This site poses a mixed problem. The target offers a strand surface where greasy side chains sit among lysines and arginines, bordered by loops with exposed backbone. A binder has to cover the greasy parts without burying the positive charges unpaired, and it has to fit closely enough that neither job spoils the other.

The target is the PTS sugar transporter subunit IIABC from Mycoplasmopsis cynos, possibly just one domain of it. Such transporters bring sugars into bacteria and phosphorylate them on the way. The binder is an 87-residue helical minibinder. Nothing here was measured: the structures and the effects of every mutation are computed.

Target sequence: MNKMKKKIEHKKNTIYQVDDLPFKISTLNSYLGVENYRVIDSKPSRLNIEIKDIAKVDLEKIKKLKGVSGIFVKSSTISIILGVYTNSVYQALNNNKRG

Starting binder: QNNLSKEEILRFVDSILEFIRSVFEEVMKLLEKGLSKNEAIAIFYSVMDIIFRRIEEKGVNDPQLRDRILDSFDDRIEEIIKRVNNQ

Predicted complex (target, then binder):
């Protein structure tokens, strides 16, 4: 069982990542589309998300969110460039499914 | 619409990758002199923001080239995270 995928999550409450969200997570959720996405993973500077229907994603509004340096589309996967906010947004999107 | 040749785009990407490496080397020297990891990574994120604005302006749309640049940033940031502050 390899757990090395979790080392980004092991950033140890370090000060190089900000815990506060740069925008309301519900705003990003609506721009991605309810039930339209699945978070794949995060890397130090970007969040990778699988999209069911790319036409439902408001790419331009996501790109304008505070803390977003860019957004790249590669097939049905998008990468949101979030820099210091990557971990907080990643955690917030994963927790969005609690129910 | 930008009409940069394929070779011009590749040279531009290569220069970006060399610049990222150069910034990384300078940041590592500053860490030895007391710069914090948070400050080092913040510098790197600021450089990333500038570089991706320039990539957009130059019309570099090839996802493989964009991935190479992103991977270079992520690898360098991960090395800073792993750095032992024993000095």
């Amino acid at each position: 069982m390899n757990k090395m995928k979790k080392k980004i999550e092991h950033k140890k409450n370090t000060i190089y990542q900000v815990d506060d969200l740069p925008f309301k997570i519900s705003t990003l959720n609506s721009y991605l589309g309810v039930e339209n996405y699945r978070v794949i993973d995060s890397k130090p500077s970007r969040l990778n998300i699988e999209i069911k229907d790319i036409a439902k994603v408001d790419l331009e509004k996501i790109k304008k969110l505070k803390g977003v340096s860019g957004i790249f589309v590669k097939s049905s996967t998008i990468s949101i460039i979030l820099g210091v906010y990557t971990n907080s947004v990643y955690q917030a999107l994963n927790n969005n499914k609690r129910g | 619409q930008n009409n940069l040749s394929k070779e011009e785009i590749l040279r531009f990407v290569d220069s970006i990758l060399e610049f990222i490496r150069s910034v990384f080397e300078e940041v590592m020297k500053l860490l030895e002199k007391g710069l914090s990891k948070n400050e080092a990574i913040a510098i790197f994120y600021s450089v990333m923001d500038i570089i991706f604005r320039r990539i957009e302006e130059k019309g570099v749309n090839d996802p493989q080239l964009r991935d190479r640049i992103l991977d270079s940033f992520d690898d360098r940031i991960e090395e800073i995270i792993k750095r032992v502050n024993n000095q």

In the starting model, the binder's helices 2 and 3 do the work. On helix 2, Asn38, Ile41 and Tyr45 meet the target's loops, Met48 and Asp49 reach its strands, and Glu56 pairs with target Lys63. On helix 3, Asp67, Asp71 and Asp74 face target Arg46, with Asp67 also pairing with target Lys74, while Arg66 and Leu70 cover target Phe72. Each round below changes the parent, meaning the best design so far. Both chains have an Ile81, so watch which one is meant.

**Round 1: M48Q**

This mutation swaps a flexible, greasy side chain in the middle of helix 2 for a polar one of similar length. In the parent, Met48 lies against target Ser45 and Ile81. The change is predicted to be tolerated, with no real difference from the parent, which stays. Gln48 keeps its contact with target Ile81 and hydrogen-bonds to Ser45. The likely reading is that the new polar contact makes up for the lost greasy one.

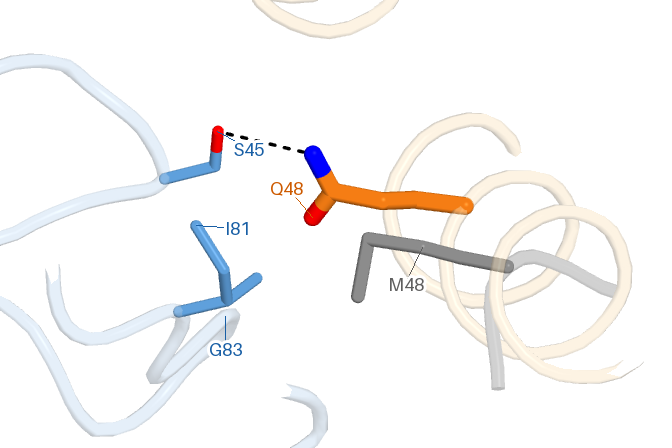
Close-up of M48Q with the old side chain in gray, the new one in orange and target residues Ser45, Ile81 and Gly83 in blue. Only one of the repeated predictions is pictured each time, with dashes for its possible hydrogen bonds; the text goes by what most predictions agree on, which may be fewer bonds.

**Round 2: D74K**

Asp74, on helix 3, is busy in the parent: it forms a salt bridge with target Arg46, hydrogen-bonds to both the side chain and the backbone of Ser45, and touches Pro44. D74K reverses its charge. Computed binding goes down, and the parent is kept. The model does not settle on a reliable placement for this variant, so its new contacts can't be read. Still, a lysine facing Arg46 would probably repel it where the aspartate attracted it.

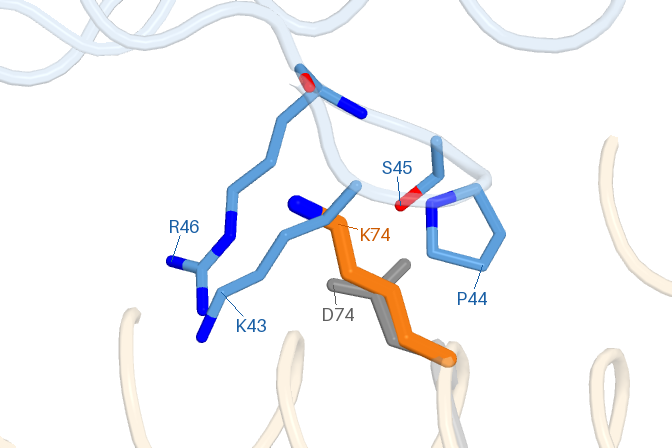
Close-up of D74K, with the variant laid onto the earlier design's pose, beside target Lys43, Pro44, Ser45 and Arg46.

**Round 3: P63D**

Pro63 sits near the start of helix 3, at the rim of the interface, where it makes only marginal contact with target Lys74. P63D puts an acid there. Predicted affinity is essentially unchanged, so the parent carries on. Asp63 also makes only slight contact with Lys74 and forms no salt bridge in the model. An acid near a lysine probably adds little unless the two actually pair.

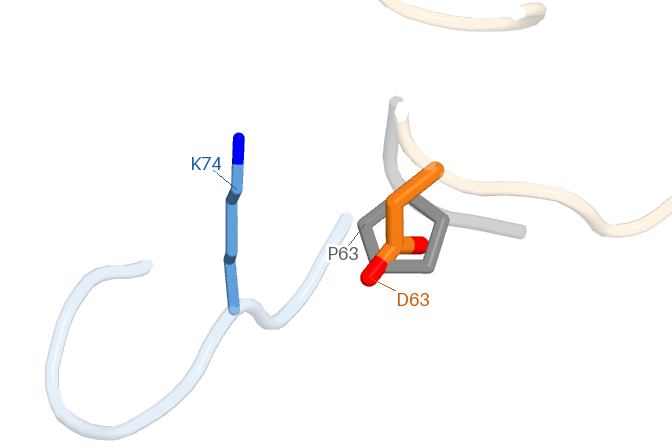
Close-up of P63D near target Lys74.

**Round 4: L70A**

Leu70 is in the middle of helix 3 and covers target Arg46, Phe72 and Ile81. L70A trims it to a small methyl group. The variant is superior by the score, and by a wide margin, so it becomes the new parent. Ala70 itself touches only Arg46, but elsewhere the binder's Asp49 now packs against target Ser69 and its Phe52 against target Ile81. The mutated position loses contacts, so the gain must come from somewhere else; perhaps the smaller side chain relieves crowding and lets its neighbors sit closer.

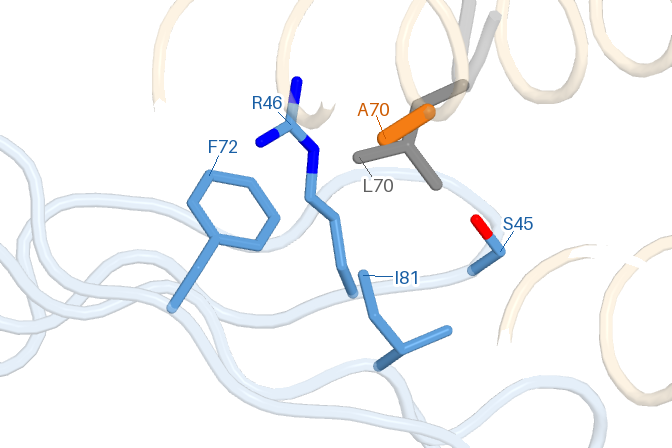
Close-up of L70A with target Ser45, Arg46, Phe72 and Ile81.

**Round 5: D67E**

One turn before Ala70 on helix 3, Asp67 forms salt bridges with target Arg46 and Lys74 and touches Phe72. D67E keeps the charge and lengthens the side chain. It is predicted to bind more tightly than the parent, a clear gain, and is carried forward alongside L70A. Glu67 gives up the Arg46 salt bridge but keeps the one to Lys74, now lying along that lysine as well as Phe72, and the binder's Ala70 gains contact with Phe72. The longer acid probably suits Lys74 better, while Asp71 and Asp74 remain to pair with Arg46.

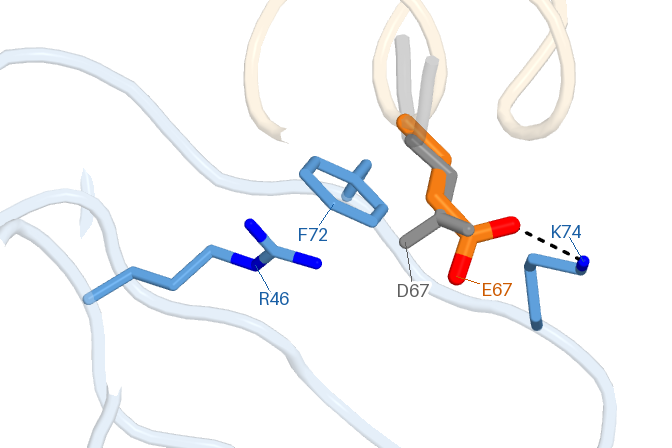
Close-up of D67E with target Arg46, Phe72 and Lys74.

**Round 6: M48F**

Back on helix 2, Met48 still rests on target Ser45 and Ile81. M48F replaces it with a bulky aromatic ring. The variant is inferior by the score, so the parent stands. Phe48 touches the same two residues, and the binder's Phe73 picks up Ser45, but Asp49 loses its packing on Ser69 and Ala70 loses Phe72. A rigid ring is probably harder to fit here than a flexible chain, which would also be consistent with glutamine having been tolerated at this position.

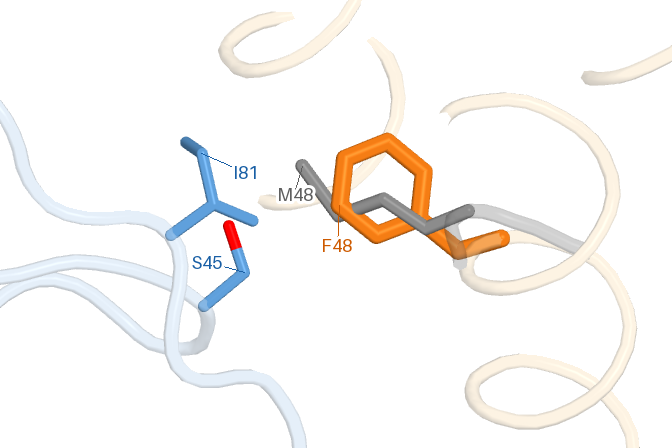
Close-up of M48F with target Ser45 and Ile81.

**Round 7: R66L**

Arg66, on helix 3, hydrogen-bonds to the backbone of target Ile71 and lies against Phe72. R66L removes the charge and the hydrogen bond but keeps a greasy surface. The predicted effect is neutral, and the parent keeps its arginine. Leu66 still covers Phe72; Asp74 gains packing on Ser45, while Pro63 loses contact with Phe72. Covering the aromatic ring seems to matter more here than the hydrogen bond.

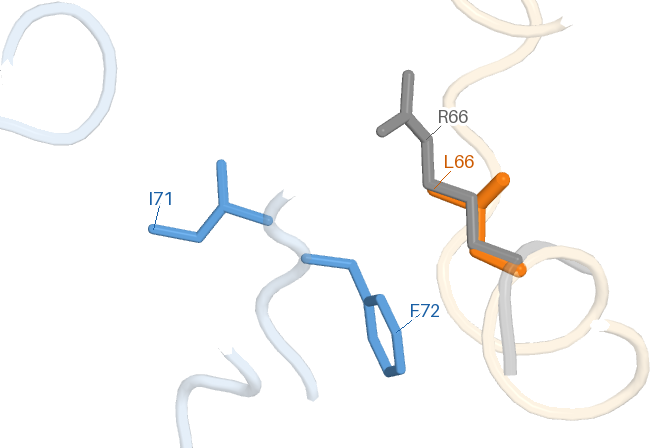
Close-up of R66L with target Ile71 and Phe72.

**Round 8: I81R**

The binder's Ile81, toward the end of helix 3, packs on target Ile15 in a loop. I81R swaps this greasy residue for a long, charged one. Predicted binding neither rises nor falls by a meaningful amount, and the mutation is not adopted. Arg81 keeps Ile15 and adds Thr14, and Asp74 gains packing on Ser45. The long carbon portion of arginine can probably stand in for isoleucine at this edge.

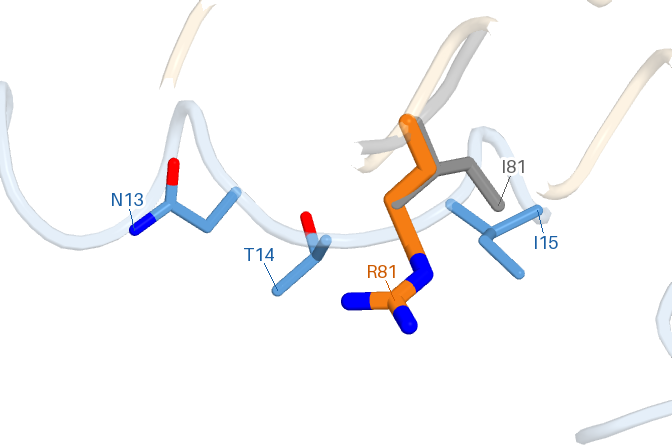
Close-up of I81R with target Asn13, Thr14 and Ile15.

**Round 9: E67V**

Glu67, which arrived in the parent with D67E, forms a salt bridge with target Lys74 and packs along both Lys74 and Phe72. E67V keeps some greasy surface but removes the charge. The change is predicted to be severely damaging, and the parent is retained. Val67 still touches Phe72 but loses Lys74 altogether, and Pro63 also lets go of Phe72. The likely cause is that Lys74 has lost its acidic partner, which a greasy side chain cannot replace.

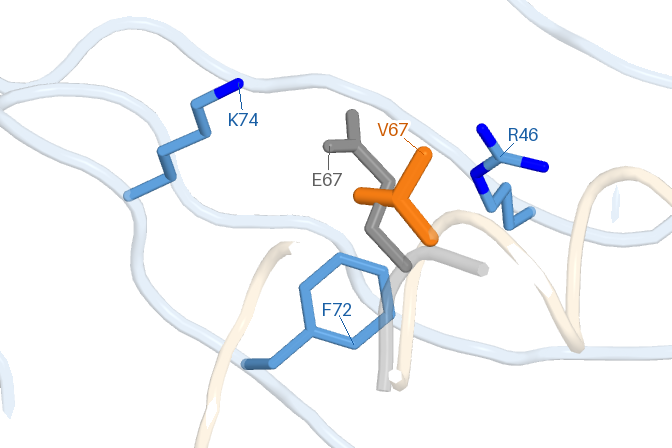
Close-up of E67V with target Arg46, Phe72 and Lys74.

**Round 10: E56D**

Near the end of helix 2, Glu56 packs on target Lys63 and forms a salt bridge with it. E56D keeps the charge on a shorter side chain. By prediction the two are about equal, so Glu56 stays. Asp56 keeps the salt bridge but loses the packing. Charge, rather than length, is probably what counts at this spot.

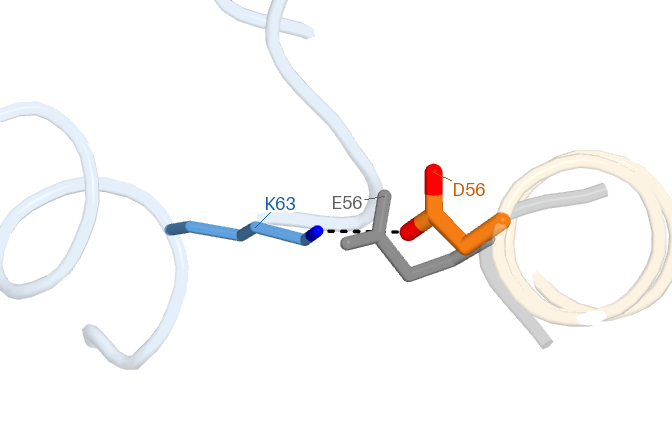
Close-up of E56D with target Lys63.

**Round 11: P63T**

Pro63 now has fuller contacts than it had in the starting design, touching target Phe72, Val73 and Lys74. P63T offers a polar side chain of modest size. It is predicted to bind more weakly than the parent, which therefore remains. Thr63 keeps all three contacts and even adds a hydrogen bond to the backbone of Val73, while Glu67 loses its packing on Lys74. The local contacts don't explain the drop, and the one lost contact is thin evidence.

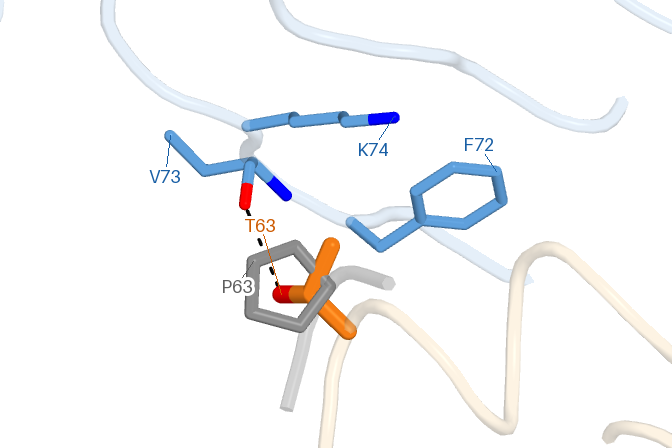
Close-up of P63T with target Phe72, Val73 and Lys74.

**Round 12: N38D**

Asn38, near the start of helix 2, hydrogen-bonded to the target's loop backbone in the starting design, but in the current parent it only packs on Tyr16. N38D adds a negative charge with almost no change in size. Computed binding holds level, and the asparagine is kept. Asp38 makes only faint contact with Tyr16. The parent's contact here was already modest, so there was probably little to lose.

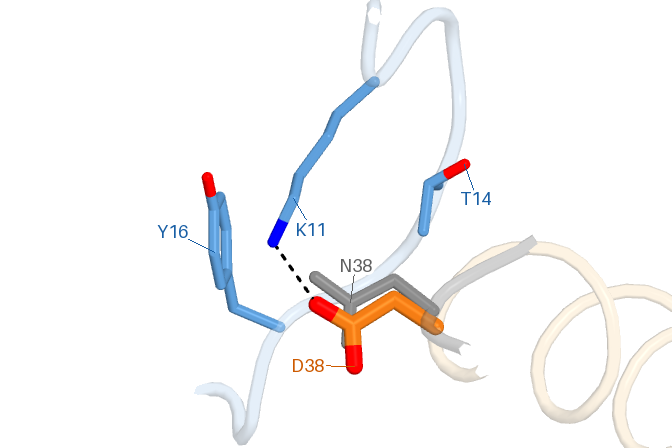
Close-up of N38D, with the old binder laid onto the new pose, near target Lys11, Thr14 and Tyr16.

**Round 13: F52V**

Phe52, on helix 2, packs on target Ser69 and Ile81. F52V keeps the position greasy but much smaller. Predicted affinity falls sharply, and the parent holds. Val52 touches Ser69, Phe72 and Ile81, so its own contact list actually grows, and the binder's Ile81 picks up Tyr16. Elsewhere, though, Asn38 loses Tyr16, Glu56 loses its packing on Lys63 and Pro63 loses Phe72. The smaller side chain probably fills the space less well, leaving the surrounding interface looser.

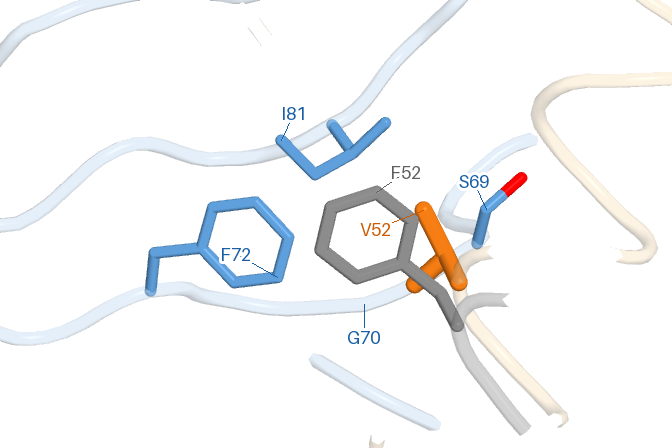
Close-up of F52V with target Ser69, Gly70, Phe72 and Ile81.

**Round 14: K37G**

Lys37 sits near the start of helix 2 and has no lasting contact with the target. K37G removes its side chain entirely. The variant comes out level with the parent, which goes on unchanged. Gly37 makes no lasting contact either. With nothing touching the target before or after, a flat result is unsurprising.

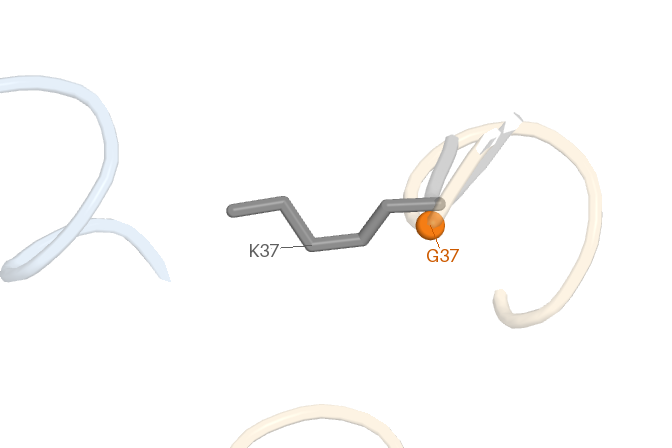
Close-up of K37G, where no target residue is close enough to be drawn.

**Round 15: Y45R**

Tyr45, on helix 2, is an anchor in the parent: it hydrogen-bonds to target Gln17 and to the backbone of Pro44, and packs on Pro44, Ser45, Gly83 and Val84. Y45R trades the aromatic ring for a long, positive side chain. Computed binding goes down, so the tyrosine stays. Arg45 is hardly idle, with hydrogen bonds to Ser45 and to the backbone of Tyr16 and Pro44, and packing on Gly83 and Val84. But it loses Gln17 and the packing on Pro44 and Ser45. The new polar contacts probably don't replace the broad face of the ring.

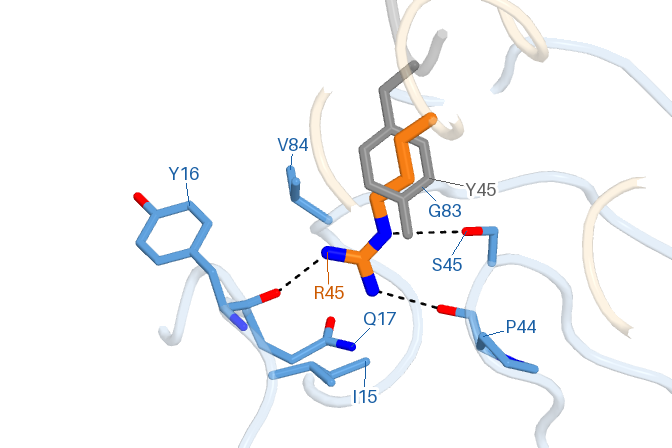
Close-up of Y45R with target Ile15, Tyr16, Gln17, Pro44, Ser45, Gly83 and Val84.

**Round 16: Y45T**

The same tyrosine, with the same set of contacts, is now cut down to a small polar residue. Y45T is predicted to be strongly damaging, and the parent is kept again. Thr45 packs only on Tyr16; every contact the tyrosine made is gone, and Pro63 loses Lys74 as well. Threonine is probably too small to reach what the ring covered, whereas arginine at least kept part of it.

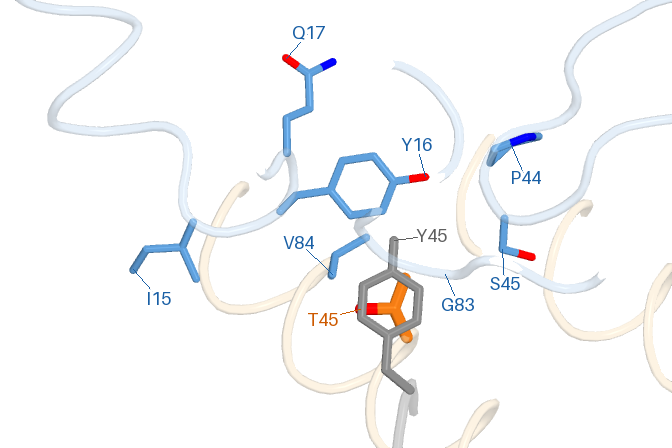
Close-up of Y45T with target Ile15, Tyr16, Gln17, Pro44, Ser45, Gly83 and Val84.

**Where the design ends up**

The best design overall is the starting binder with L70A+D67E, and it is predicted to bind far more tightly than the start. Each mutation was scored separately as it was added: L70A brought a large predicted gain, and D67E a further clear one.

Final binder: QNNLSKEEILRFVDSILEFIRSVFEEVMKLLEKGLSKNEAIAIFYSVMDIIFRRIEEKGVNDPQLRERIADSFDDRIEEIIKRVNNQ

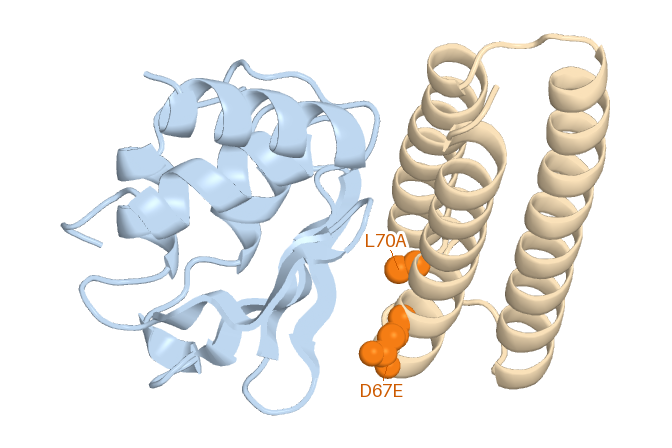
The whole final complex, with the target in pale blue, the binder in pale orange and the side chains that differ from the start as orange spheres.

**What this target wants from a binder**

The predictions favor a large aromatic side chain at position 45, where tyrosine covers the loops around target Pro44 and Val84; arginine is a poor substitute and threonine a worse one. They also favor phenylalanine over valine at 52, against target Ser69 and Ile81. At 48, a flexible side chain such as methionine or glutamine looks suitable, though glutamine was tried only in the starting design; a rigid ring does not.

Acids are favored opposite the target's positive charges. Glutamate at 67 serves Lys74 best of the three residues tried, and losing the charge there is costly. Aspartate at 74 suits Arg46 and Ser45, and lysine should be avoided. Asp71 also pairs with Arg46 but was never varied. At 56, either acid appears to satisfy Lys63.

Position 70, between these groups, favors a small residue: alanine beats leucine even though it touches less, a reminder that more contact is not always better. Proline is the safer choice at 63, since threonine lowers the prediction for reasons the contacts leave unclear, while aspartate was neutral in the starting design.

Positions 37, 38, 66 and 81 look forgiving of the single changes tried, which makes them reasonable places to adjust other properties. What to avoid, then, is a positive charge facing Arg46, an uncharged residue facing Lys74, and shrinking the aromatic residues on helix 2.